A surface built from exposed backbone, small nonpolar side chains and a few arginines poses a mixed chemical problem. A partner has to cover the hydrocarbon while giving the neighbouring polar groups something in exchange for the water they lose. The site considered here, on deoxyribose-phosphate aldolase from Desulfuromonadales, is such a surface, and its partner is a helical minibinder of 65 residues.

Target sequence: MTSPAPFIDHTLLQAVATTADIHRLCEEAVEYGFAAVCIPPVYVTQAADLLYGSGVAVATVVGFPLGYQPPAQKAAEAAAAVSAGAGEIDMVIHLGAVREGRFDAVTEEIRQVVRAARGAVVKVIIECCYLGDDQKRTLVDCVVAGGAAYVKTSTGFGSGGATLDDVRLLVTAAAGRIQVKAAGGIRDWSACQPLLAAGATRIGTSAGIAIVAGWQASLGGCQ

Starting binder sequence: DEDTRRLVRMGTNLVKVVRASERGSPMWLQLLGILRAYAEALRSRPGPEVREVIAAYREIDALAR

The predicted pose of the binder on its target:
């Protein structure tokens, strides 16, 4: 069984998050070997300093969580985050544009964010809980056309989180052109393992330590 | 350039997750296939980080034989 640790974005996005919380989050990410921390934009510089040389990436959010900022503002957020030391950007699409069938507008906002992010990895949150399956498939094509690296299921702030059906759908639609990040409501190893098995290559969670503990217990075998 | 940096970041992450995976498992083989695609996209690009990803890919790929 594969360790989940290198797939995990160790996440703290609560509004009340403090510098002490970010310090602890970064220490945990190094200790456990997580892929990244995912943190509020205001803490990117702190996380970049703490994680320098550690192999843990700094991820932050753009247009988060509602996605209704103008594209130019999302691009400015991405540029600022990268200037502050972020290597990865999780952006939210304009869901109203999706509802109106304006997929070219969604592709263009993704392009603007990717361009502004320079060499950073961009993950595009589509908020699956508000979408039909055909919209999810079309949005994978938008993410590819926009030049982003991941489609991501959920903000964690919407009416629903990651589901196995959505991850399978997104992985199939991506067809290896982009990767899938699952996020929202993933609290233990039993929830995480099927999403990895379905082909997600990043997991966004605040419960990374519990997931690793559950995985480790599963290796111990007989009870 | 910017595209090369993105490809290097993705390739570096994939090297990490492939190495963490059980060799020869279905997951390991799938992740290796993804890493191969990034290594191929990087093959014509300059830089020491590019060469590191390609070298790591070749080392891992040799274990599949």
């Amino acid at each position: 069984m594969t360790s989940p640790a290198p797939f995990i974005d160790h996440t703290l996005l609560q509004a009340v998050a403090t510098t002490a919380d970010i310090h602890r989050l970064c220490e945990e990410a190094v200790e456990y070997g997580f892929a990244a921390v995912c943190i509020p934009p205001v803490y990117v510089t702190q996380a970049a300093d703490l994680l320098y040389g550690s192999g843990v990436a700094v991820a932050t959010v753009v247009g988060f969580p509602l996605g209704y900022q103008p594209p130019a503002q999302k691009a400015a957020e991405a540029a600022a985050a990268v200037s502050a030391g972020a290597g990865e950007i999780d952006m939210v699409i304009h869901l109203g544009a999706v509802r109106e069938g304006r997929f070219d507008a969604v592709t263009e906002e993704i392009r603007q964010v990717v361009r502004a992010a320079r060499g950073a990895v961009v993950k595009v949150i589509i908020e699956c809980c508000y979408l039909g399956d055909d919209q999810k498939r079309t949005l994978v094509d938008c993410v590819v056309a926009g030049g982003a690296a991941y489609v991501k299921t959920s903000t964690g702030f919407g009416s629903g989180g990651a589901t196995l059906d959505d991850v399978r759908l997104l992985v199939t639609a991506a067809a290896g052109r982009i990767q899938v990040k699952a996020a929202g409501g993933i609290r233990d190893w039993s929830a995480c393992q099927p999403l990895l098995a379905a082909g997600a290559t990043r997991i966004g969670t605040s419960a990374g330590i519990a997931i690793v503990a559950g995985w480790q217990a599963s290796l111990g075998g007989c009870q | 350039d910017e595209d090369t940096r993105r490809l290097v970041r993705m390739g570096t992450n994939l090297v990490k997750v492939v190495r963490a995976s059980e060799r020869g498992s279905p997951m390991w083989l799938q992740l290796l296939g993804i890493l191969r695609a990034y290594a191929e996209a990087l093959r014509s690009r300059p830089g020491p980080e590019v060469r590191e990803v390609i070298a790591a890919y070749r080392e891992i790929d040799a274990l599949a034989r």

All structures are computed, and each outcome is a prediction drawn from the modelled interface, not a measurement. The binder's first helix runs from the target loop around R118 and G119 to target P6 and F7, and its second helix lies near target Q179 and L196. Each mutant is made from the baseline, the best design so far, and compared with it. Mutations always refer to the binder.

The mutant R6S/A20I is predicted to weaken binding greatly. In the baseline, binder R6 rests on target G119 and hydrogen-bonds to the backbone of target V114, R118 and A120, while binder A20, at the other end of the first helix, sits against target P6. The mutant cannot be placed reliably, so any explanation is an inference. Serine is probably too short to reach the loop and isoleucine may crowd the proline, but either mutation could be responsible.

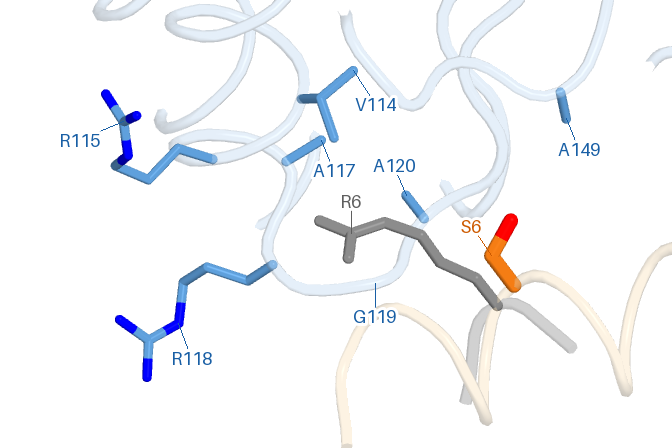
R6S is shown near target V114, R118, G119 and A120, with the old side chain in gray, the new one in orange and target residues in blue. The close-ups each come from a single predicted structure, whose polar contacts are dashed; the text counts only contacts that most of the models share.

With R6Y/R9M, predicted affinity is far lower. Binder R9 lies a turn beyond R6, hydrogen-bonding to the backbone of target G87 and G119 and leaning on target V121. Arginine suits exposed carbonyls because it carries hydrogen-bond donors on a long, flexible stem. No dependable complex emerges, plausibly because tyrosine is stiffer and the methionine side chain has no donor.

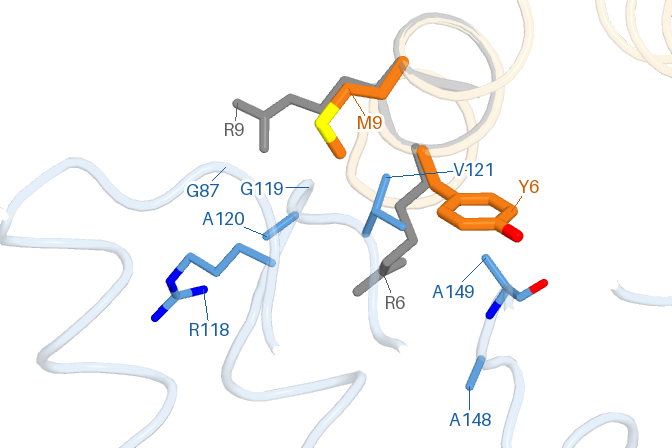
R6Y/R9M is laid onto the baseline pose beside target G87, R118, G119 and V121.

A20Y alone is predicted to impair binding severely. The alanine's contact with target P6 gives way to an uncertain binding geometry. Aromatic rings often stack well on proline, but they need room, and this position seems to offer little more than a methyl group requires.

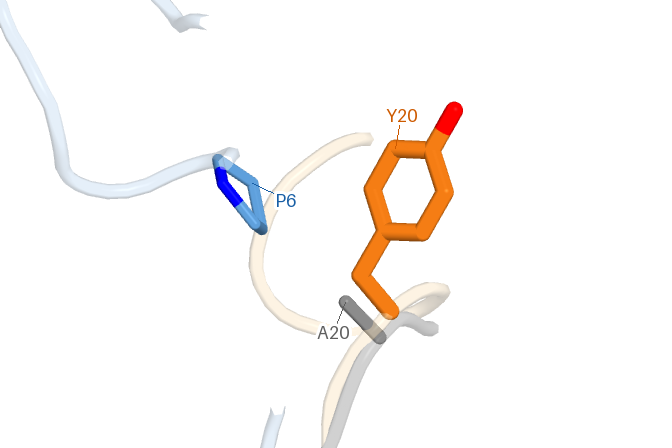
A20Y is shown with target P6.

Predicted binding is reduced by E22R. Binder E22, in the loop between the helices, only grazes target M1 and T2, and the mutant has no well-defined placement. The charge reversal may matter, but such faint contacts do not explain the loss.

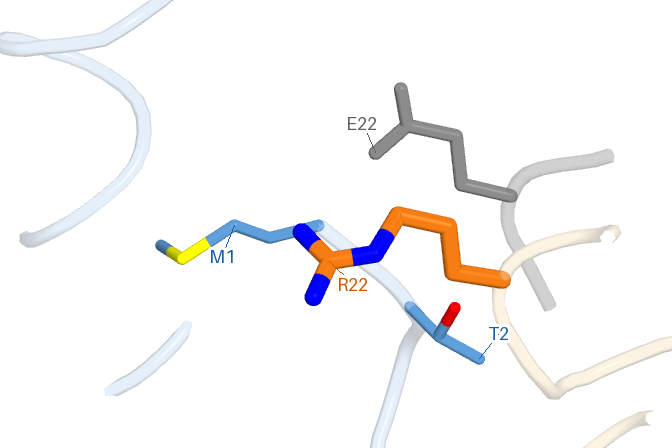
E22R is shown beside target M1 and T2.

For M10E/I34Q, predicted affinity falls steeply. Binder M10, on the first helix, lies on a patch formed by target V121, A149 and Y150, and binder I34, on the second, touches target Q179. The new side chains cannot be located with confidence. Burying a carboxylate on that nonpolar patch would be costly, although the glutamine may share the blame.

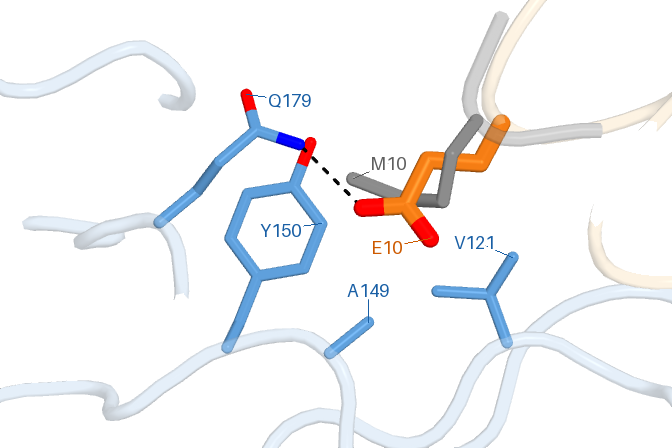
M10E is shown among target V121, A149, Y150 and Q179.

K16N/V17E is predicted to weaken binding sharply. On the first helix, K16 touches target P6 and donates a hydrogen bond to the backbone of target G55, while V17 covers target P6 and F7. The mutant finds no convincing orientation. Asparagine may lack the reach of lysine, and glutamate would bring a charge against hydrocarbon rings, but the two effects cannot be separated.

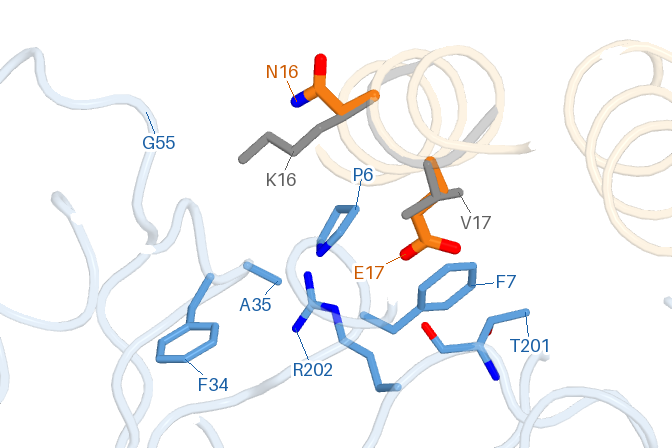
K16N/V17E is overlaid on the baseline pose near target P6, F7 and G55.

Q30R is predicted to strengthen binding greatly. Binder Q30, on the second helix, hardly reaches target G199, whereas arginine settles against it. Glycine leaves its backbone accessible, which probably suits a long side chain with a flat end. Backbone-to-backbone hydrogen bonds also appear between binder R6 and target G119 and between binder A20 and target S3, suggesting that the whole binder seats more closely. This mutant becomes the baseline.

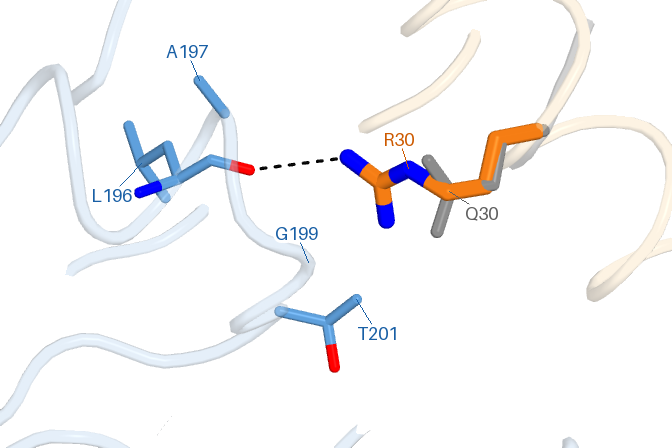
Q30R is shown with target L196, A197, G199 and T201.

In M27R/R30N, predicted binding is much reduced. Binder M27, early in the second helix, contacts target T2 and L196 in the baseline, a turn away from where binder R30 meets target G199. The mutant's placement is unresolved. A charge beside the leucine may be unfavorable, and asparagine, shorter even than the original glutamine, probably falls short of the glycine.

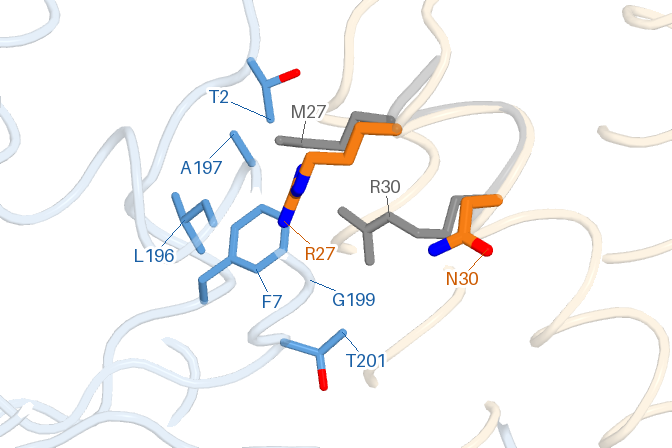
M27R/R30N is laid onto the baseline pose beside target T2, L196 and G199.

Predicted affinity is much lower for A20L/E22D. Binder A20 now both touches target P6 and shares a backbone hydrogen bond with target S3, while binder E22 still only brushes target M1 and T2. The model gives no trustworthy arrangement for the mutant. Aspartate preserves the charge, which makes the bulk of leucine the likelier cause, though it is not tested alone.

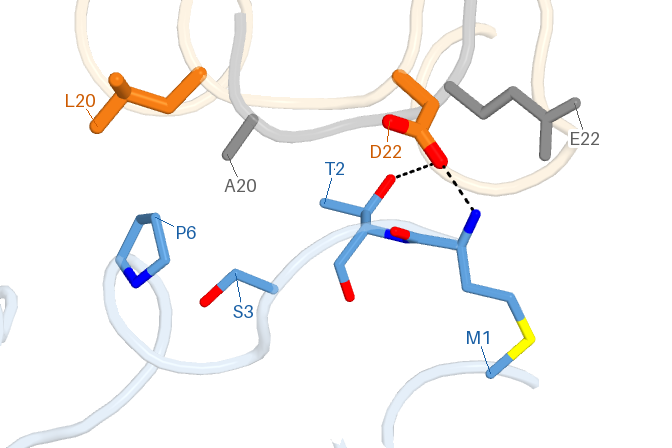
A20L/E22D is shown near target M1, T2, S3 and P6.

A20L/E22K is also predicted to impair binding heavily. The same baseline contacts are at stake, and again no reliable complex forms. Isoleucine, tyrosine and leucine at binder position 20 all accompany large losses, which is consistent with a tight space beside target P6. Only the tyrosine is isolated, however, and here the lysine may add a penalty of its own.

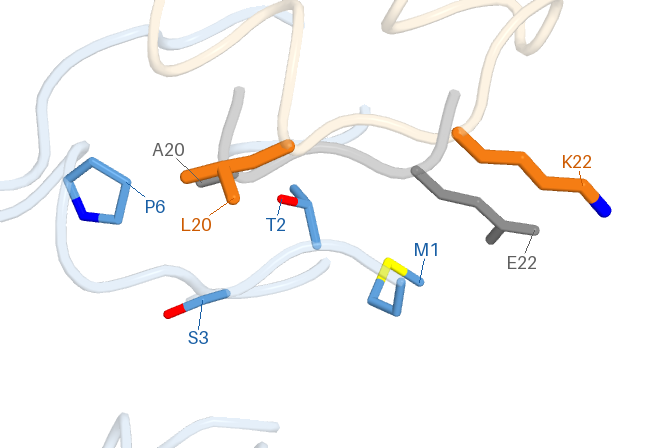
A20L/E22K is shown near target M1, T2, S3 and P6.

With E2P/V17I, predicted affinity rises. Binder I17 keeps the valine's contacts with target P6 and F7 and extends to target T201, so its extra carbon may fill a gap. At binder position 2, proline gives up a salt bridge to target R118 but still lies against it, and proline is generally well tolerated at the start of a helix. Elsewhere, binder R5 gains a hydrogen bond to the backbone of target R118, while the one between binder A20 and target S3 is lost. Neither mutation can be credited alone, and both enter the baseline.

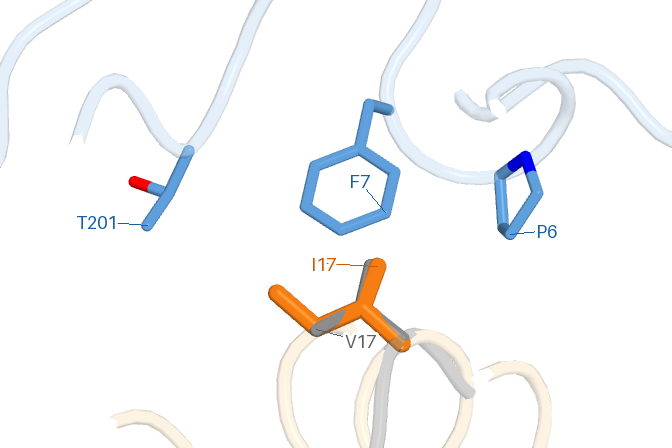
V17I is shown with target P6, F7 and T201.

S21K is predicted to weaken binding markedly. This serine in the binder's loop makes only glancing contact with target T2 and F7, and the lysine mutant cannot be positioned with any certainty. The contacts offer no clear explanation, although a long, charged side chain might disturb the loop or crowd the target.

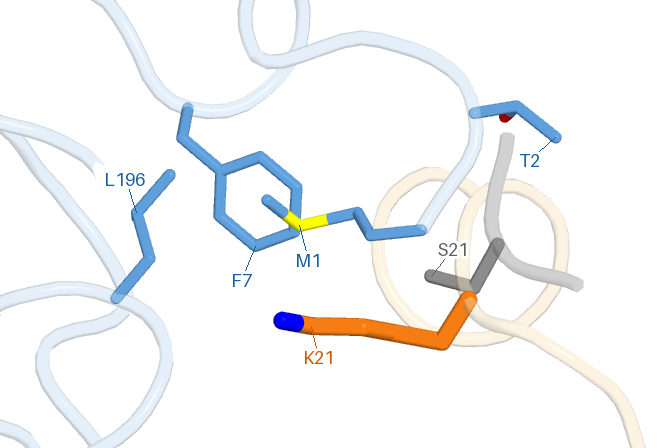
S21K is shown beside target M1, T2, F7 and L196.

Predicted binding is improved by N13H/L14M. Binder N13, midway along the first helix, hydrogen-bonds to target R202 in the starting design, but in the current baseline it merely skims target P6, A35, Y150 and R202. Histidine lies against that arginine and hydrogen-bonds both to it and to the backbone of target P6. An imidazole can donate at one nitrogen and accept at the other, which suits a position between a carbonyl and a guanidinium. Binder residue 14 has no steady target contact as leucine or methionine, though an indirect contribution remains possible. Both mutations are carried forward.

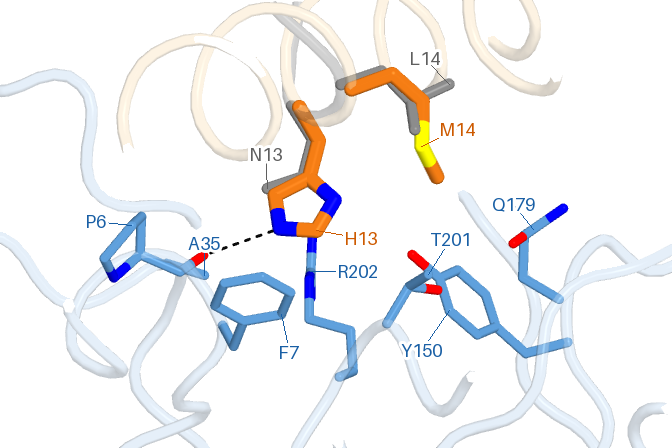
N13H/L14M is shown with target P6, A35, Y150 and R202.

I34L leaves predicted binding essentially unchanged. Isoleucine rests on target Q179, whereas leucine is only loosely in touch with target G176, Q179 and T201. Binder Y38 gains a hydrogen bond to target Q179, which may offset the looser fit. The baseline keeps isoleucine.

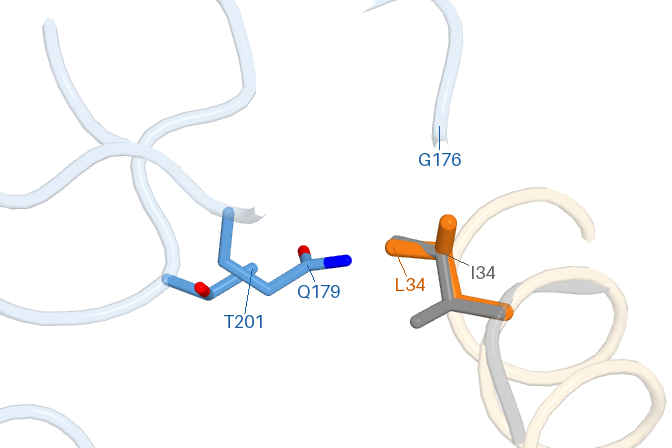
I34L is shown near target G176, Q179 and T201.

For H13L, predicted affinity falls a long way. Leucine still lies against target R202, but the histidine's hydrogen bonds to that residue and to the backbone of target P6 are gone. Changes spread along the helix: binder K16 loses its hydrogen bond to target G55, binder A20 leaves target P6, and binder R9 switches from the backbone of target G119 to that of G87. Bulk alone therefore seems insufficient at position 13, where polar bonds may help hold the helix in register.

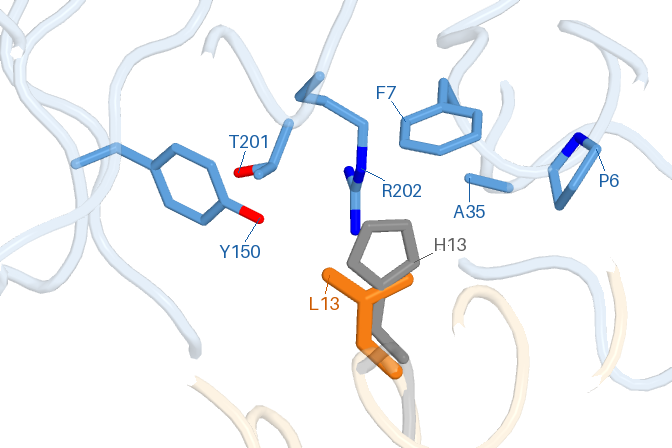
H13L is shown with target P6, A35, Y150 and R202.

The best design of the series carries E2P/N13H/L14M/V17I/Q30R, and its predicted affinity is far higher than that of the starting binder.

Final binder sequence: DPDTRRLVRMGTHMVKIVRASERGSPMWLRLLGILRAYAEALRSRPGPEVREVIAAYREIDALAR

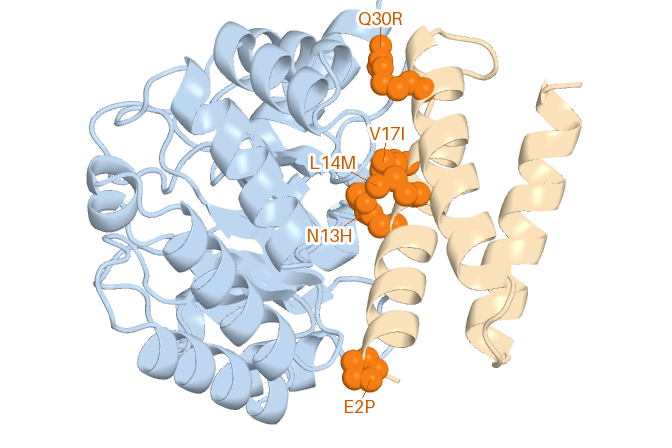
The final complex is shown with the target in pale blue, the binder in pale orange and the side chains that differ from the start as orange spheres.

The predictions favor a binder that pairs long polar side chains with the target's exposed backbone and fits nonpolar ones closely to its hydrocarbon. On the first helix, this means arginines at positions 5, 6 and 9 along the target's R118 and G119 loop, and a lysine at 16 reaching target G55. Position 13 is best served by histidine, which bridges target R202 and the backbone of target P6. The nonpolar contacts come from methionine at 10 on target V121, A149 and Y150, isoleucine at 17 on target P6, F7 and T201, and a small alanine at 20. On the second helix, arginine at 30 against target G199 gives the clearest predicted gain from one mutation. Binder M27 and L31 cover target L196 and F7, and position 34 accepts isoleucine or leucine.

The predictions disfavor a bulky residue at 20, leucine in place of histidine at 13, and positively charged side chains at loop positions 21 and 22. With less certainty, because the evidence comes from paired mutations, they also argue against replacing the arginines at 6 and 9 or putting a charge at the nonpolar positions 10, 17 and 27.